Target, a VapB-type antitoxin from Acidianus: MKIKIWKEWYDILLKLSKDKRTTLEELIKEIMKTKDCINLPRVNTSKKKEINLNLNYTEKEVLERIEKFLFCD

Starting antibody Fv, numbered sequentially along each chain: VH: QITLKESGPTLVKPTQTLTLTCTFSGFSLTDGAMEVSWIRQPPGKALEWLASINFRDNKFYNPSLKSRLTVTKDTSKNQVVLTMTNMDPVDTATYYCARELLFTLDYWGQGTLVTVSS VL: DIQMTQSPSSLSTSVGDRVTITCRASQDIDDKLAWYQQKPGKAPKLLIYDADTLQSGVASRFSGSGSGTDFTFTISSLQPEDVATYFCQQSEDYPYTFGQGTKLEIK

Folding the sequences together gives this model.
Amino acid sequence: MKIKIWKEWYDILLKLSKDKRTTLEELIKEIMKTKDCINLPRVNTSKKKEINLNLNYTEKEVLERIEKFLFCD
Amino acid sequence: QITLKESGPTLVKPTQTLTLTCTFSGFSLTDGAMEVSWIRQPPGKALEWLASINFRDNKFYNPSLKSRLTVTKDTSKNQVVLTMTNMDPVDTATYYCARELLFTLDYWGQGTLVTVSS
Amino acid sequence: DIQMTQSPSSLSTSVGDRVTITCRASQDIDDKLAWYQQKPGKAPKLLIYDADTLQSGVASRFSGSGSGTDFTFTISSLQPEDVATYFCQQSEDYPYTFGQGTKLEIK
């Protein structure tokens, strides 16, 4: 599936995947299966990035879960 | 206002261990994508990244120096400490700490010159 | 390790001129490239991150472009206060590595 995600969110997730020595797709799969969060301060968003994921979720479901994971909202 | 400042000895003898402290304000390493990195610059030469420590206590080291480096943090004091063992005259450099936000070193300390000499 | 090759090593030009500096990575670094300004005796100052994004508080005459392996830094109209050494730095992979720098002077 293709999703459009804020570049700033993408960069956070990419950094976390590198820290865990995994791929971005595998990190997002794990995030979708859990309810934890990391409570980052909100960041300014200005650009979108399109990414391809092999997931069985809607774009809305993925983006909403990523937002809650990053910011604990 | 974000600031960082390096402190520690300015003169070290060969074989000794260098310990530098970075004290920072205006941000925290508790909940965020922030890291503190150590970078050095030998006189007249390029910058060399040494180590980073992030908000989750993950530590990253330059592989060429990893056996000699240790980085730790004290989040309650807003401090990060670099230890470098077996110092040699070639390690003479200005040592900086810097904040890393994601992939970017956006705020730097003023640096401290460390001279390694007999 | 990802090597950063920066050119030219030095550049002398006139106030008001357009300045162009290039940086090449030994492998694809996407847009994970920053440009720094360093004046003698001072710490580096971040100018541009993500290859093309201007840091807050940085003058608009500075710009960057590129992705992958080839990157360009531009000063649209050189000012006297821009005399410094400029470095690129990649953050795609550890260890982070820097270019050797470009010393910019005024004729």

All structures and outcomes here were computed, and none was measured experimentally.

The first mutant, heavy G32F/light D31G, scored below the starting design. Heavy G32 in CDR-H1 had grazed target L40 and P41, while light D31 in CDR-L1 had formed a salt bridge with target K7. The mutant could not be placed reliably, so crowding by the ring and loss of the charge pair were only possible explanations. The start remained the working design.

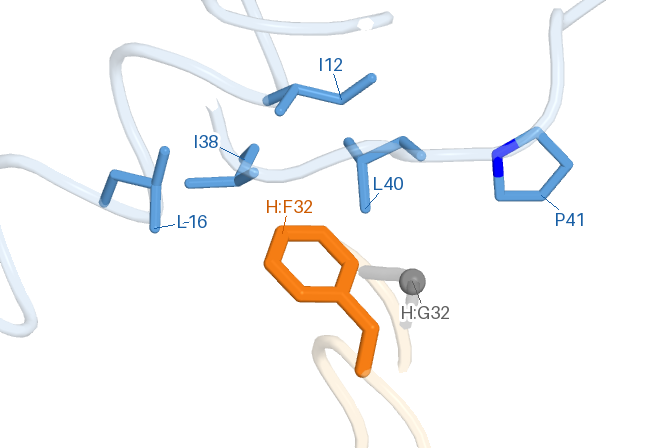
Heavy G32F near target I38, L40 and P41, with the old side chain gray, the new one orange and target residues blue. Each close-up shows one of several predicted models, with close polar atoms joined by dashes; some don't hold up in repeat predictions, and the text doesn't count them.

With heavy L101Y in CDR-H3, the modelled interface improved. The leucine had made no consistent contact, whereas the tyrosine just reached target V43, and heavy F55 gained packing against target L40. So light a touch suggested that part of the benefit was indirect. This mutant became the working design.

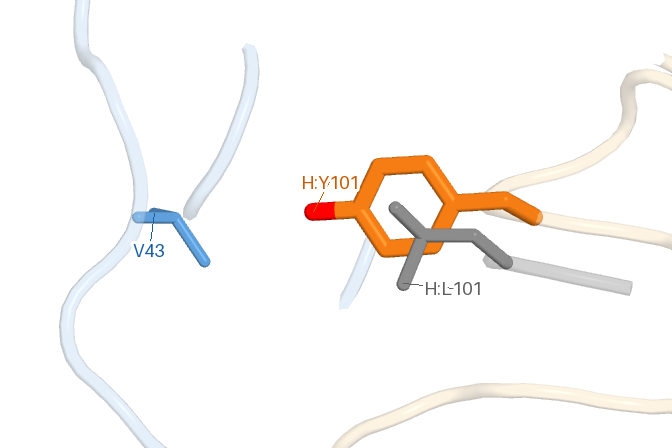
Heavy L101Y beside target V43.

Light Y96D in CDR-L3 scored below the working design and was dropped. The tyrosine had hydrogen-bonded to target K15, but the aspartate found no lasting partner. Although its charge suited a lysine, it was probably too short to reach.

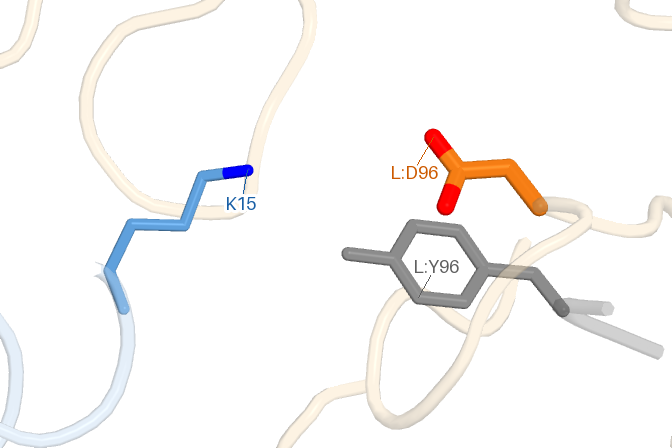
Light Y96D with target K15.

Under heavy N58R/light K32E, the modelled interface deteriorated sharply. Heavy N58 in CDR-H2 had packed against and hydrogen-bonded to target D19, and light K32 in CDR-L1 had formed a salt bridge with target D11. No dependable pose emerged. Glutamate could have repelled target D11, though the arginine may also have contributed.

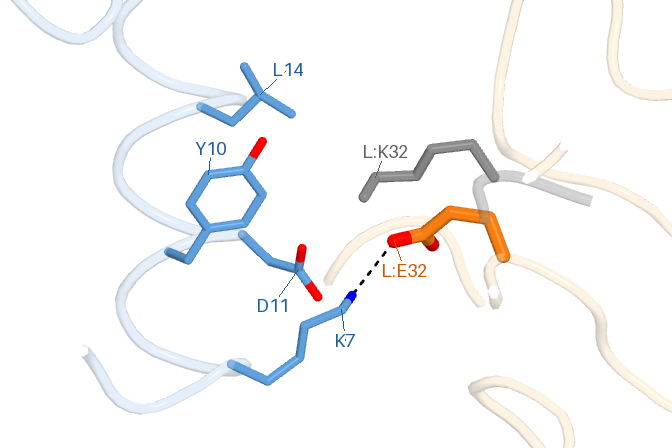
Light K32E among target K7, Y10, D11 and L14.

Heavy L102I in CDR-H3 scored about level with the working design, so leucine stayed. Both isomers packed against target D11 and I12, suggesting tolerance for different aliphatic shapes. Heavy N58 let go of target D19, and heavy F55 moved from target L40 to L16. The same shifts had accompanied light Y96D, so they were unlikely to explain that earlier decline.

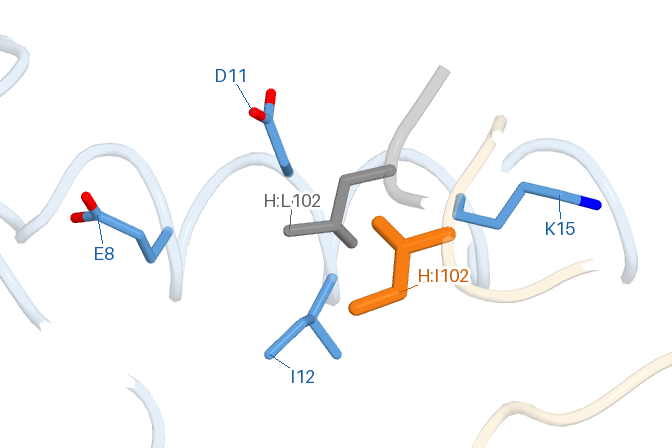
Heavy L102I with target E8, D11, I12 and K15.

Heavy G32Q/L102Y scored far below the working design. It replaced the glycine next to target L40 and P41 and the leucine against target D11 and I12, and the resulting complex could not be modelled with confidence. Both side chains grew, making crowding plausible at either site.

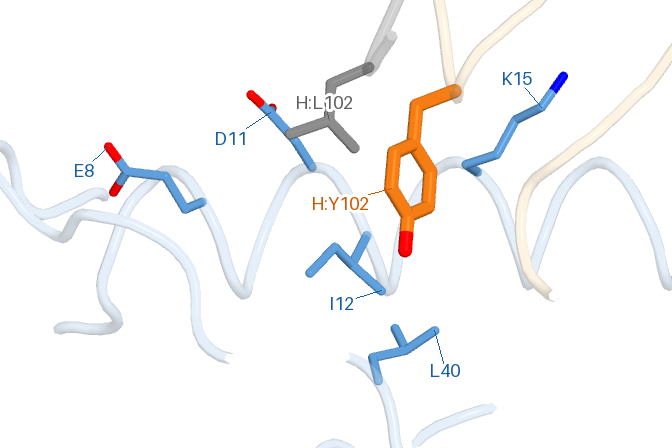
Heavy L102Y near target D11, I12, K15 and L40.

Next came heavy R56P/light D50Q, and the modelled interface deteriorated. Proline in CDR-H2 gave up the arginine's salt bridge to target D19. Glutamine in CDR-L2 replaced an unfavorable acid-to-acid approach to target D11 with a hydrogen bond, but lost the salt bridge to target K7. The new bond apparently did not make up for the lost charge pairs, and proline may also have strained its loop.

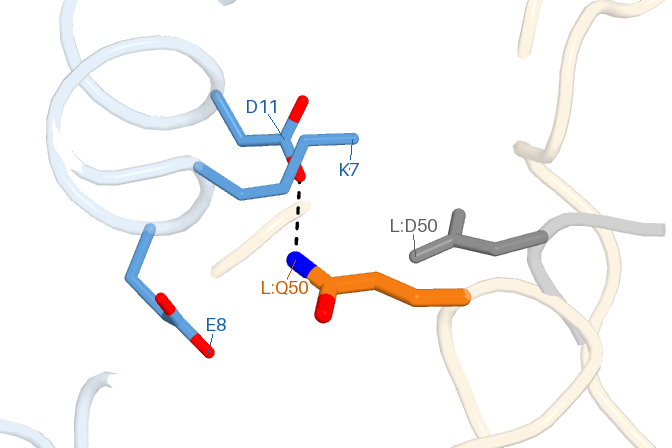
Light D50Q alongside target K7, E8 and D11.

Heavy N58R/light K32R scored below the working design. Light R32 behaved much like the lysine, pairing with target D11 while lying near the positive target K7. Heavy R58 still packed against target D19 and bonded to its backbone, but brought a positive charge close to target R21. That repulsion was one plausible cost, as was the packing lost between heavy F55 and target L40 and between heavy F103 and target K18.

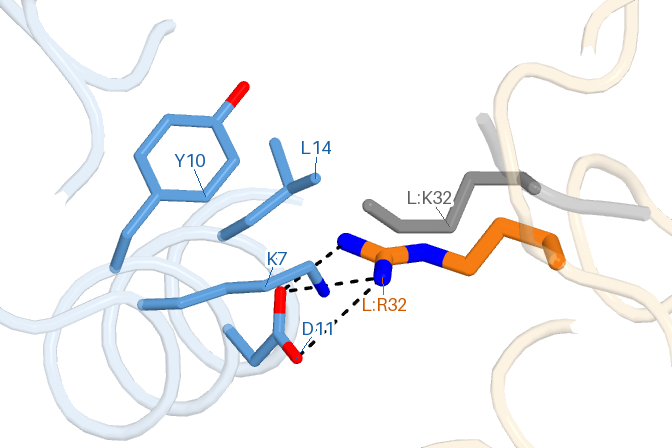
Light K32R with target K7, Y10, D11 and L14.

Light Y96A made the modelled interface deteriorate severely. Like aspartate, alanine lost the hydrogen bond to target K15 and offered no steady contact in return. Together, the two single mutants suggested that this position needed tyrosine's reach and hydroxyl, and perhaps the space its ring filled.

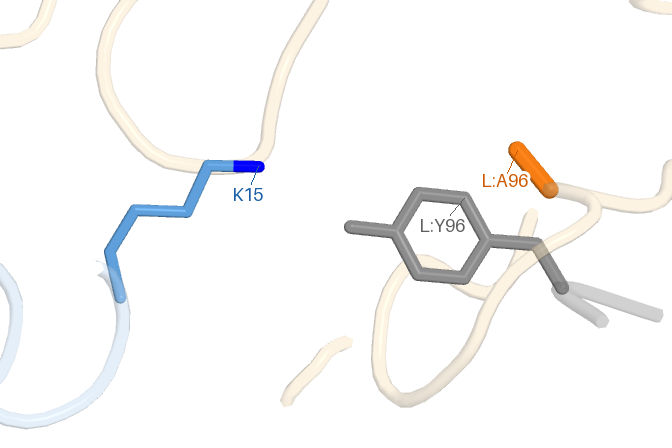
Light Y96A and target K15.

Heavy F55W/light E92Y scored above the working design. In CDR-H2, phenylalanine had rested on target L40, while the larger tryptophan spanned both L16 and L40. In CDR-L3, glutamate had held target K18 through a backbone hydrogen bond, whereas tyrosine both hydrogen-bonded to that lysine and packed against it. Light D30 also gained a hydrogen bond to target Y10. Either ring could have helped by covering more nonpolar surface, and both mutations were carried forward.

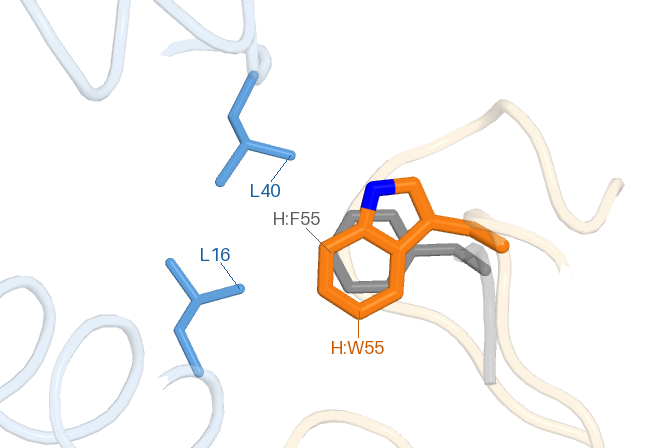
Heavy F55W next to target L16 and L40.

The modelled interface deteriorated greatly with heavy F103R in CDR-H3. Phenylalanine had lain against target D11, L14 and K15, a helical surface where a ring can cover the leucine and the carbon stems of its charged neighbors. The mutant gave no trustworthy pose, but arginine probably fitted that surface poorly and added positive charge near target K15.

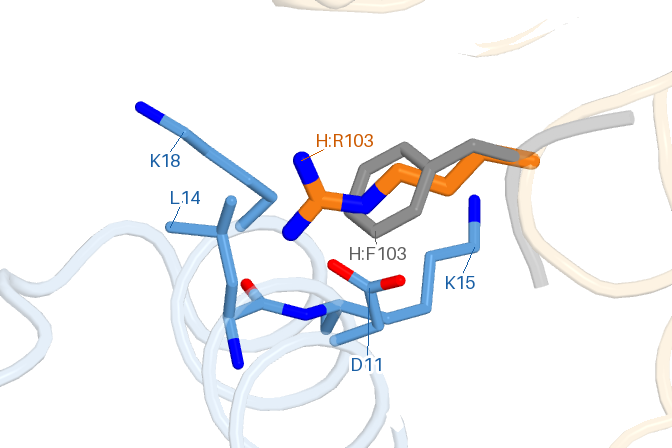
Heavy F103R laid onto the earlier design's pose, with target D11, L14, K15 and K18.

Heavy F103W/light Y92D scored far below the working design. Tryptophan kept the phenylalanine's packing, extended it to target K18 and bonded to the backbone of target D11. Aspartate lost the tyrosine's packing on target K18, leaving a backbone hydrogen bond, and light D30 lost its bond to target Y10. The contacts pointed toward the light mutation, but a cost from the bulkier tryptophan could not be excluded.

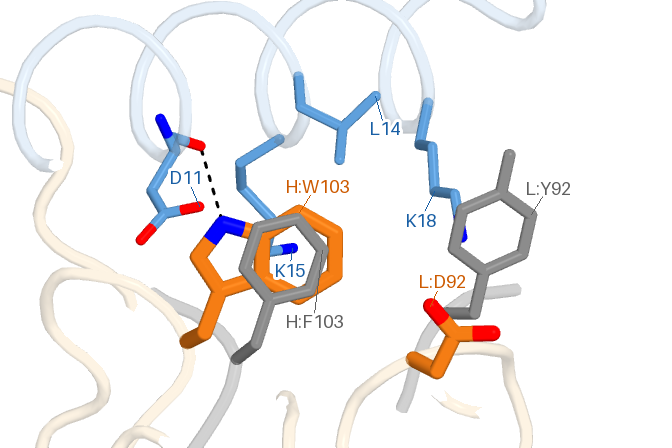
Heavy F103W/light Y92D with target D11, L14, K15 and K18.

After heavy N54P/Y101L, the modelled interface deteriorated markedly. Heavy N54 in CDR-H2 had hydrogen-bonded to target D19, which proline, having no donor, merely brushed. Leucine at heavy 101 lost the touch on target V43 and undid an earlier gain, so the proline could not take all the blame.

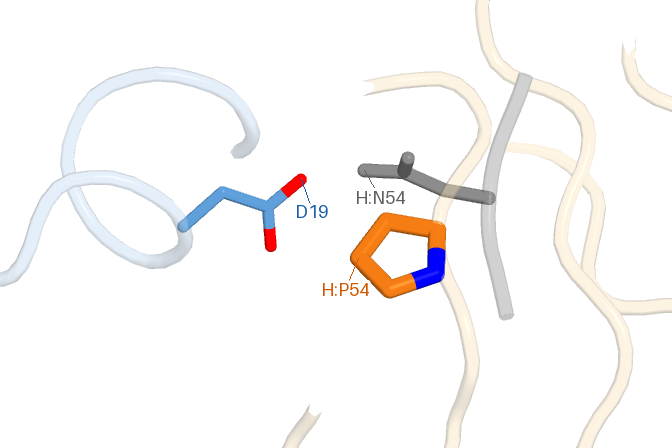
Heavy N54P beside target D19.

Heavy L102K/light Y94L scored far below the working design. Heavy L102 had packed against target I12, and light Y94 in CDR-L3 had hydrogen-bonded to target K15 and D19. The mutant's placement was too uncertain to read contacts from. Leucine could not have made those side-chain bonds, however, and lysine presumably put a charge on a partly nonpolar patch.

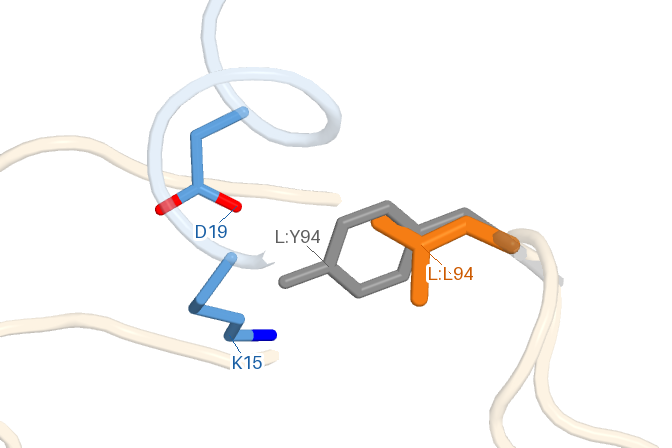
Light Y94L laid onto the earlier design's pose, with target K15 and D19.

With heavy G32V/L102V, the modelled interface improved, and both mutations were kept. Where glycine had only skimmed the target, heavy V32 packed against target I38 and L40. Heavy V102 held on to target I12 and regained packing on target D11. Heavy F103 also reached target K18, although light Y92 lost its hydrogen bond there. Filling the hydrophobic gap at heavy 32 was an appealing explanation, but neither valine was tested alone.

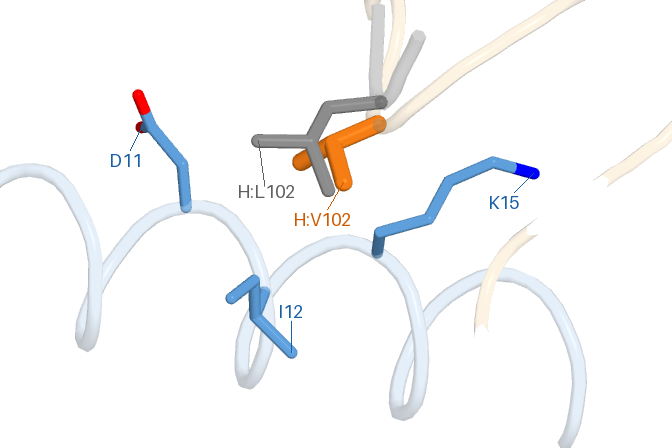
Heavy L102V with target D11, I12 and K15.

That mutant was the best overall. It carried heavy G32V/F55W/L101Y/L102V and light E92Y, scored far above the start and had a confidently predicted interface.

Final design: VH: QITLKESGPTLVKPTQTLTLTCTFSGFSLTDVAMEVSWIRQPPGKALEWLASINWRDNKFYNPSLKSRLTVTKDTSKNQVVLTMTNMDPVDTATYYCAREYVFTLDYWGQGTLVTVSS VL: DIQMTQSPSSLSTSVGDRVTITCRASQDIDDKLAWYQQKPGKAPKLLIYDADTLQSGVASRFSGSGSGTDFTFTISSLQPEDVATYFCQQSYDYPYTFGQGTKLEIK

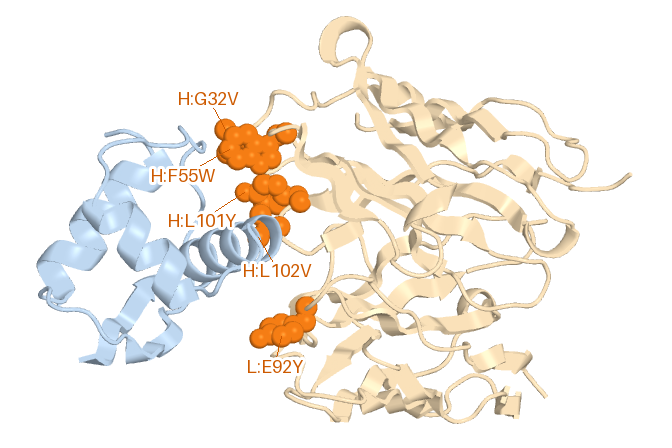
The whole final complex, with the target pale blue, the binder pale orange and side chains that differ from the start as orange spheres.

Against this target, the predictions favored hydrophobic packing of the right size, surrounded by matched polar partners. On the helix, that meant phenylalanine at heavy 103, an aliphatic residue at heavy 102 and tyrosine at light 92 against target K18. Along the target loop containing I38, L40 and V43, the preferred set was valine at heavy 32, tryptophan at heavy 55 (which ended up on target I38) and tyrosine at heavy 101. Of the retained mutations, only heavy L101Y showed its benefit in isolation.

The favored polar network surrounded target K15 with heavy E35 and E100 and light Y94 and Y96, while heavy N54 and light Y94 hydrogen-bonded to target D19. Light D31 and D50 paired with target K7, light K32 with target D11, light D93 with target K18 and light D30 with target K49.

The clearest predicted things to avoid were shortening light Y96 and putting arginine at heavy 103. With less certainty, since they came in pairs, the mutants also argued against large residues at heavy 32, tyrosine or lysine at heavy 102, proline in CDR-H2, arginine at heavy 58, and removing the light chain's salt bridges or its tyrosines at 92 and 94.